Nanobody variants against a copper amine oxidase N-terminal domain-containing protein from Schinkia azotoformans

Target sequence: ITTDKEDYYLIEDPLRTVYVNNDKVTFSRNPVIAKDYTFVPYKLTFLIFGLNAEWDKGNNKIIAIKDEQRLEIEIGSNIAYYNNKEIEMEVPAQVMDSEVIVPIEWISKLFNKTVDKEIGTNSVYITL

Starting nanobody, numbered sequentially like the target rather than by an antibody scheme: EVQLVESGGGLVQAGGSLRLSCVASGIDIADHVMAWYRQPPGNERDWVATIIKRNLQYADSVKGRFTVSRDNAKNTLYLQMNSLEPEDTATYYCWDFDIDIWGQGTLVTVSS

This is the structural model for those sequences.
């Protein structure tokens, strides 16, 4: 994919697994890897962090809400808005097979959660 | 037929407690990602709580007062609601993310 900053390749990795507090979490598709980020479907990803997320197809955005917190991600763009403040998304969200996939490590760090990767598999461990 | 059926709603005074049940039939919910939502009268449906395996997440407005749990033997998801406030008045819905189905809802009315 191409961003405002650099090009990189998307690679499907059926062996990479996401764990949340050491419990395996199964997504509806195999993870997609780009620039050290693990891309997984958006809706379960945001549910993991307690956000209700919807795809606004008309405006090409994901809008994720928890109480007064609001995250808006422009799909295919490095631009996101967190509580109405513009922030940089290092690797943009993508549409793949009619579903939006998002970089779960970036999202985890935005919400101040610990992310570790397993040596060898690069499976992602998120501590909530 | 796969169904989620909520029950346990009713009229309760502020400060009281209710326990909502969501009984699943036609499918085993043991490892499913499930959530409770609520719809206040005249408003949009709001997220309340999510269960992912042993991981629980709550909306800030209910954290510390509500507890989600699951009884695999009864194929049932629960929402224990304590210290109820009038603003908790809503129809409460159970949602199974894995199969994308909703229950029909159970009404909770909290009077002051």
């Amino acid at each position: 994919i191409t961003t405002d900053k650099e090009d990189y390749y998307l690679i499907e990795d059926p062996l990479r697994t996401v764990y949340v507090n050491n419990d395996k979490v199964t997504f509806s598709r195999n993870p997609v890897i780009a620039k050290d980020y693990t891309f997984v479907p958006y809706k379960l990803t945001f549910l993991i962090f307690g956000l209700n997320a919807e795809w606004d197809k008309g405006n090409n955005k994901i809008i994720a809400i928890k109480d007064e917190q609001r995250l808006e991600i422009e799909i295919g763009s490095n631009i996101a808005y967190y509580n109405n403040k513009e922030i940089e998304m290092e690797v943009p969200a993508q549409v793949m097979d009619s579903e939006v996939i998002v970089p779960i490590e970036w999202i985890s760090k935005l919400f101040n959660k610990t992310v570790d990767k397993e040596i060898g598999t690069n499976s992602v461990y998120i501590t909530l | 037929e796969v169904q989620l059926v909520e029950s346990g709603g009713g009229l309760v005074q502020a400060g009281g407690s209710l326990r909502l049940s969501c009984v699943a039939s036609g499918i085993d919910i043991a490892d499913h990602v499930m959530a409770w939502y609520r719809q206040p009268p005249g408003n949009e449906r709001d997220w309340v709580a999510t269960i992912i395996k042993r991981n629980l997440q709550y909306a800030d407005s209910v954290k510390g007062r509500f507890t989600v749990s699951r009884d695999n033997a009864k194929n049932t998801l629960y929402l224990q609601m304590n210290s109820l406030e009038p603003e908790d008045t809503a129809t409460y819905y159970c949602w199974d993310f894995d199969i994308d189905i909703w229950g029909q809802g159970t009404l909770v009315t909290v009077s002051s």

All structures and changes in binding were computed predictions, not measurements.

The first variant combined A30S in CDR1 with I52Y in CDR2. Binder A30 had no steady target contact, while I52 packed against I48 in a target helix. The pair was predicted to be strongly deleterious. No reliable pose emerged. Tyrosine may have been too bulky beside the helix, but this variant could not separate the two edits.

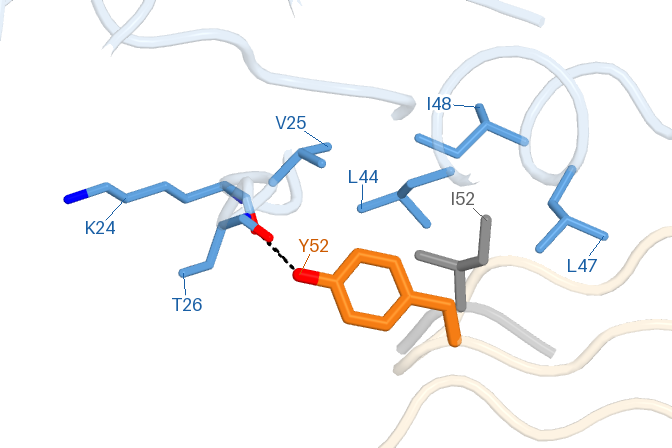
I52Y near target L44, L47 and I48, with the old side chain gray, the new one orange and target residues blue. The close-ups each come from a single predicted structure, whose polar contacts are dashed; the text follows the consensus of the predictions, so the two can differ.

Y58K and A59V changed neighbouring CDR2 residues that only grazed target K66 and D67, respectively. Together they were predicted to be highly deleterious, and the complex could not be modelled with confidence. Such faint contacts did not explain the loss, though a new lysine near target K66 might have been repelled.

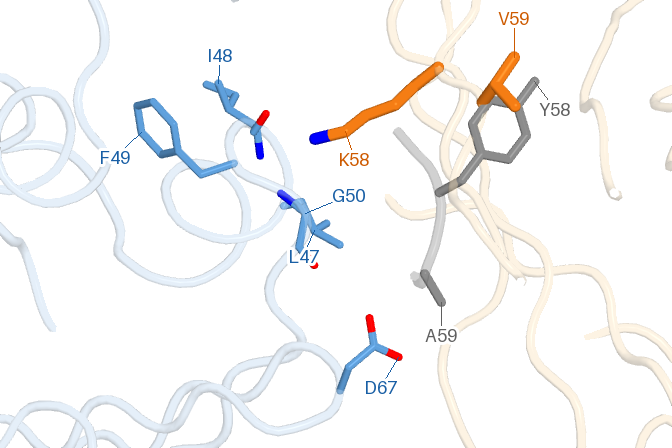
Y58K and A59V laid onto the parent's pose, with target L47, I48, G50 and D67.

F97M replaced a CDR3 ring that lay against target K43, L44 and L47. The prediction was neutral, so the parent stayed. Methionine kept only L44, and binder W95 also lost L47. Elsewhere, binder I52 reached L44, Q57 hydrogen-bonded to the target I48 backbone, and W47 shifted from target K66 to N52. These gains may have offset the losses.

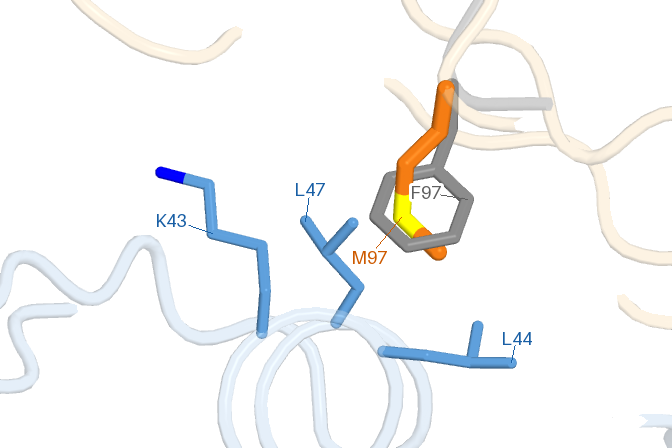
F97M beside target K43, L44 and L47.

I52F and Q57R were made together in CDR2. Binder I52 rested on target I48, and Q57 brushed L47 through G50, K66 and L128. This variant was predicted to be severely deleterious and had no dependable pose. Either a ring crowding the helix or a positive charge near K66 could have been responsible.

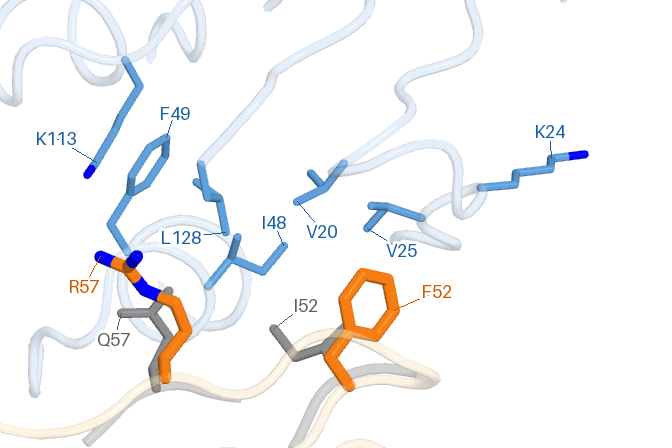
Q57R and I52F with target residues including V25, I48, F49 and L128.

R54E reversed the charge of a CDR2 residue that formed a salt bridge with D23 in a target loop. A strongly deleterious effect was predicted, with no trustworthy placement of the binder. Glutamate probably turned an attraction into repulsion between two carboxylates.

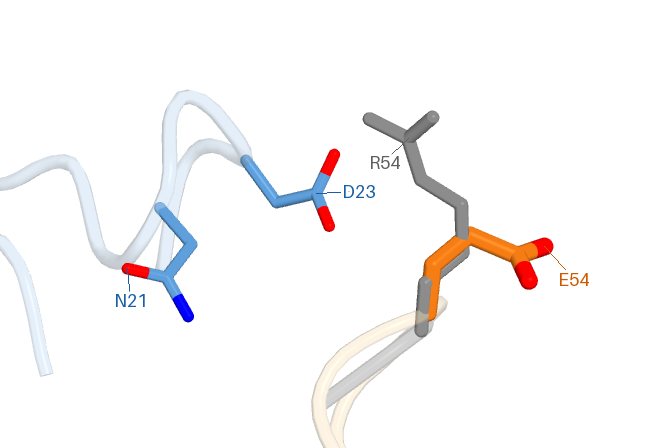
R54E near target N21 and D23.

F97R put arginine in place of the CDR3 phenylalanine covering target K43, L44 and L47. It was predicted to be very deleterious, and the binding mode became uncertain. Unlike methionine, arginine would bring a positive charge to two leucines and a lysine, a likely mismatch.

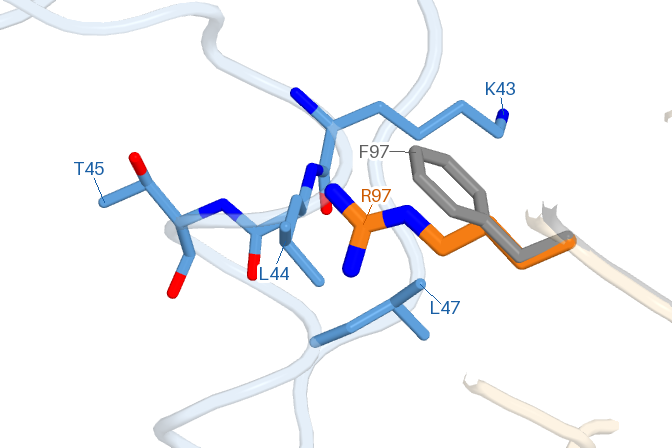
F97R laid onto the parent's pose, with target K43, L44, T45 and L47.

The next variant paired N55Y with Q57T in CDR2. Binder N55 packed against target V20 and hydrogen-bonded to its backbone and to N21, whereas Q57 only skimmed the region around I48. The combination was predicted to be strongly deleterious. Without a reliable pose, disruption of the asparagine's hydrogen bonds was only a plausible guess.

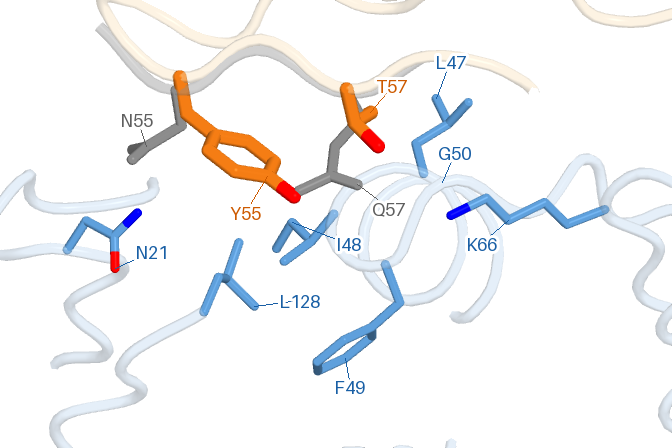
N55Y and Q57T with target residues including N21, I48, G50 and L128.

N55Y was then made alone, replacing the same partner of target V20 and N21. It too was predicted to be highly deleterious, with no convincing pose. Tyrosine was therefore enough to cause a large loss without Q57T, perhaps because its hydroxyl sat too far out to replace the short amide.

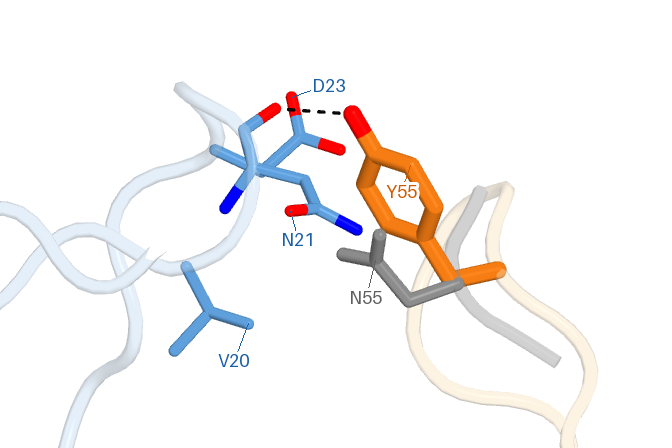
N55Y near target V20, N21 and D23.

I52Y by itself exchanged the binder isoleucine on target I48 for a phenol ring. The edit was predicted to be deleterious, though less so than with A30S, and its pose was uncertain. Every variant with a ring here had fared poorly, suggesting that the helix surface suited a compact aliphatic side chain.

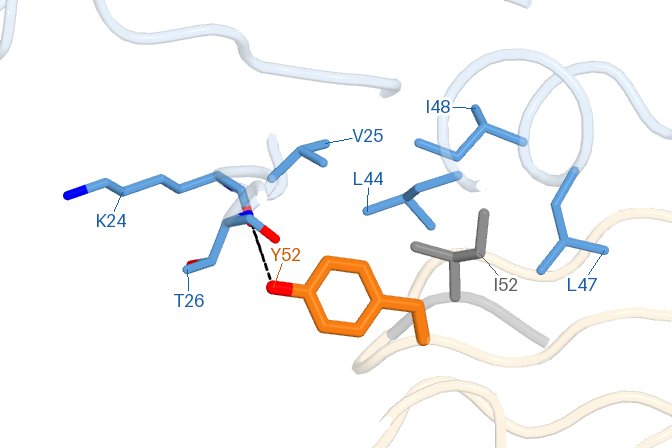
I52Y with target V25, L44, L47 and I48.

R54S shortened the binder arginine that paired with target D23. This was predicted to be neutral and was not kept. Serine hydrogen-bonded to D23, and a backbone hydrogen bond also linked the two residues, while binder Y37 lost its packing against target N52. Hydrogen bonding could apparently stand in for the salt bridge.

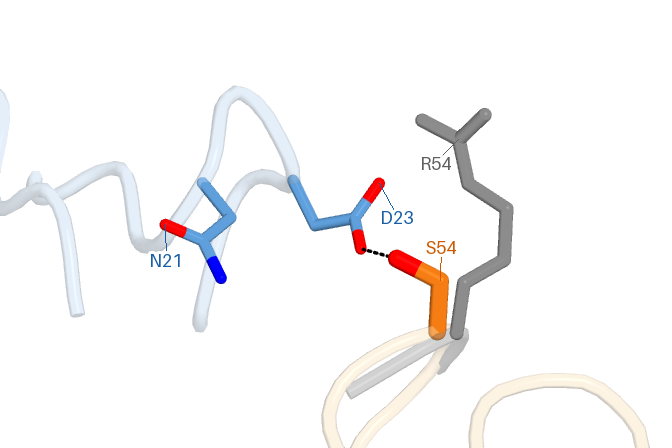
R54S beside target N21 and D23.

Y58N removed a CDR2 ring that made only glancing contact with target K66. The variant came out neutral in the prediction, leaving the parent unchanged. Asparagine had no steady target contact. Binder N55 lost its hydrogen bond to target N21, and binder D60 lost both a backbone hydrogen bond and a like-charge approach to target D67. Relief of that repulsion may have balanced the lost bonds.

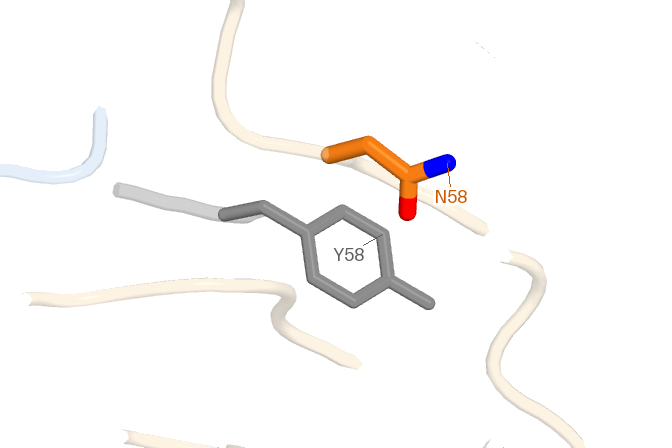
Y58N, with no target residue close enough to be drawn.

R54M substituted a long, uncharged side chain for the binder arginine salt-bridged to target D23. The predicted effect was severely deleterious, and no dependable pose was found. Arginine and serine could donate a side-chain hydrogen bond, whereas methionine and glutamate could not, so D23 seemed to need a donor more than a long partner.

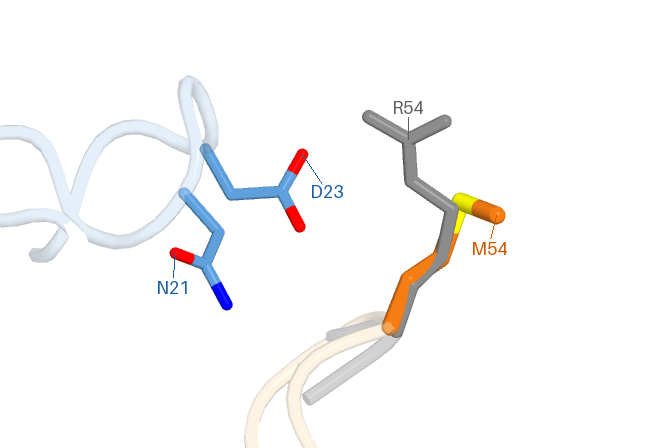
R54M near target N21 and D23.

T50S removed a methyl group from a CDR2 residue that lightly touched target L47. It was predicted to be neutral and was not carried forward. Serine packed against L47, and binder R54 gained a backbone hydrogen bond to target D23, but binder W95 and F97 both lost L47. The smaller residue seemed to redistribute packing without improving it.

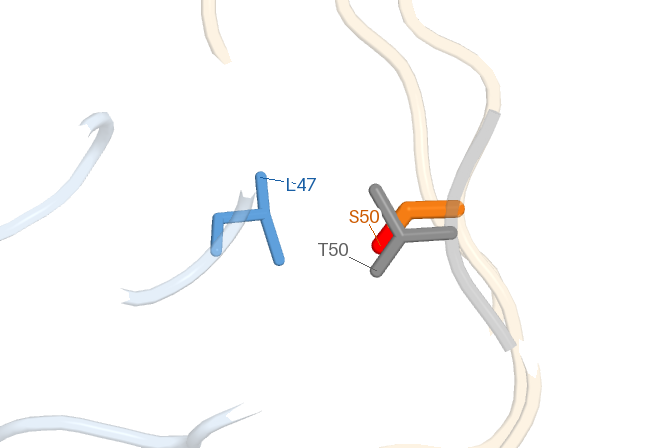
T50S beside target L47.

N55T was combined with F97M. Binder N55 had engaged target V20 and N21, and F97 had covered K43, L44 and L47. The pair was predicted to be beneficial and became the parent. T55 kept the N21 hydrogen bond but gave up V20, and M97 packed against K43 and L44. Binder I52 gained target V25 and L44, while W47 traded target K66 for N52. A small polar residue at 55 may have let CDR2 settle closer. F97M alone had been neutral, but N55T was never tried alone, so the gain could have required both.

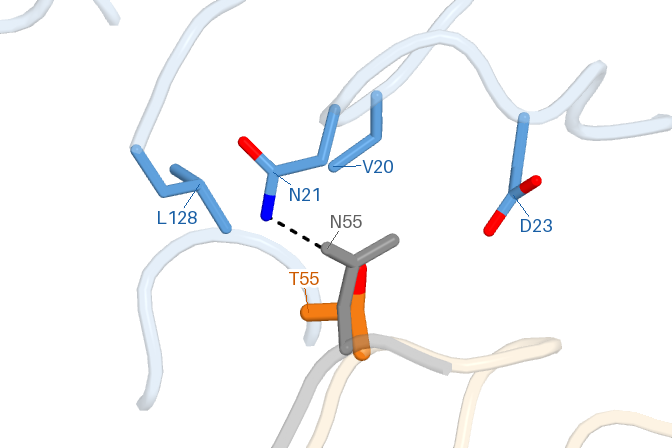
N55T with target V20, N21, D23 and L128.

I99V trimmed a CDR3 residue that had no steady contact with the target. The edit was predicted to be beneficial and joined N55T and F97M in the parent. Valine made no steady contact either, so the contacts did not explain the gain. An indirect effect on the CDR3 loop was possible.

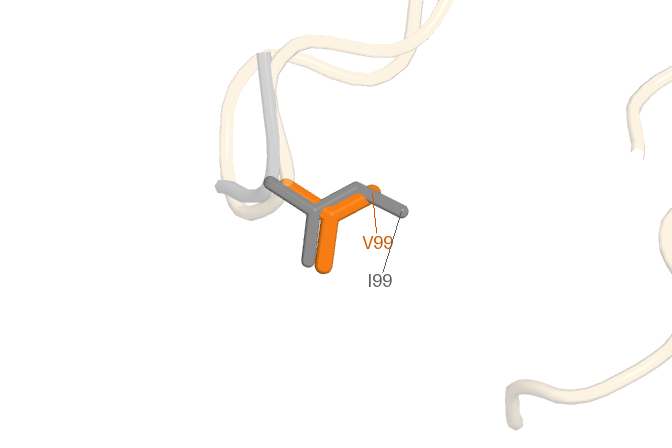
I99V, with no target residue near enough to be drawn.

T55P replaced the binder threonine that hydrogen-bonded to target N21. A strongly deleterious change was predicted, and the binder could no longer be placed with confidence. Proline has no hydrogen-bond donor and restricts the backbone, either of which could have upset this part of CDR2.

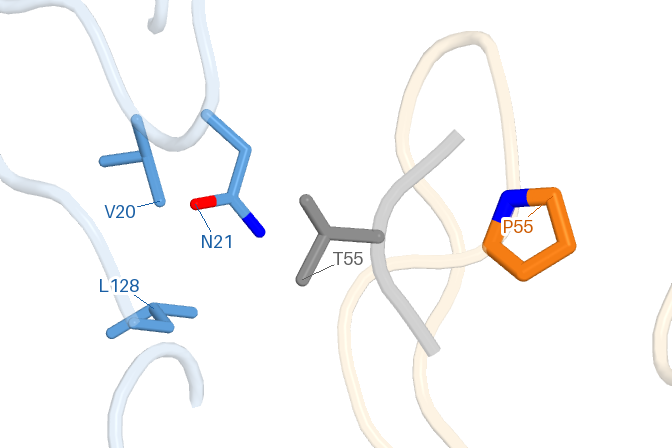
T55P near target V20, N21 and L128.

T50A removed both the hydroxyl and the methyl from the binder threonine at the edge of target L47. This variant was predicted to be beneficial and became the parent. Alanine packed against L47, and binder W47 gained contact with the same leucine. Serine had been neutral, although on an earlier parent, which suggested that being nonpolar mattered here as well as being small.

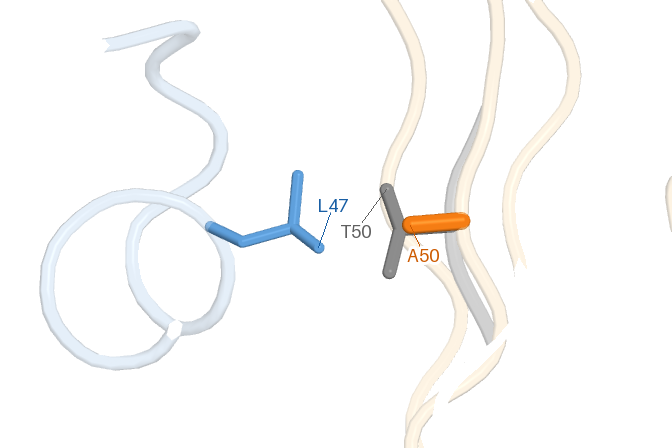
T50A beside target L47.

The best design carried T50A, N55T, F97M and I99V. It had a confidently modelled interface, and together the edits were predicted to be strongly beneficial relative to the start.

Final sequence: EVQLVESGGGLVQAGGSLRLSCVASGIDIADHVMAWYRQPPGNERDWVAAIIKRTLQYADSVKGRFTVSRDNAKNTLYLQMNSLEPEDTATYYCWDMDVDIWGQGTLVTVSS

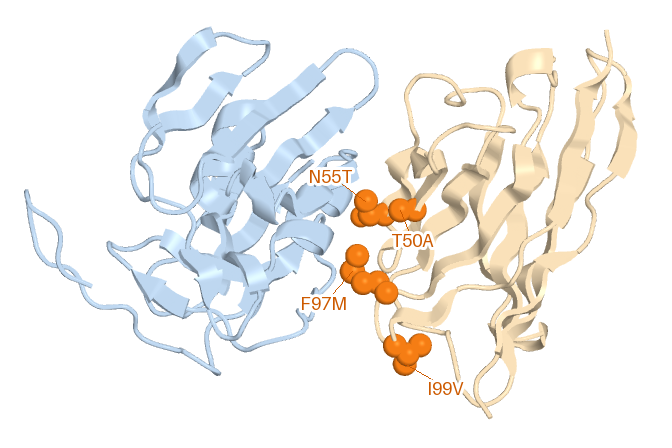
The final complex, with the target pale blue, the binder pale orange and side chains that differ from the start as orange spheres.

The predictions favored nonpolar cover for the target's helical patch of K43, L44, L47 and I48. Binder V33, W47, A50, I52, W95 and M97 supplied it. Alanine did best at binder position 50, isoleucine outperformed tyrosine at 52, and either methionine or phenylalanine served at 97. Valine at 99 was favored for reasons the contacts left open.

At the neighbouring target loop, the predictions favored hydrogen-bonding partners: arginine or serine at binder position 54 for D23, and threonine or asparagine at 55 for N21. Further polar contacts in the final model ran from binder Y37 to target N52, K53 to the K24 backbone, Q57 to the I48 backbone, D60 to K66, and the D60 and S61 backbones to D67, though no variant tested these in isolation. The predictions argued against aromatic rings at binder position 52, glutamate or methionine at 54, tyrosine or proline at 55, arginine at 97, and the Y58K and A59V pair.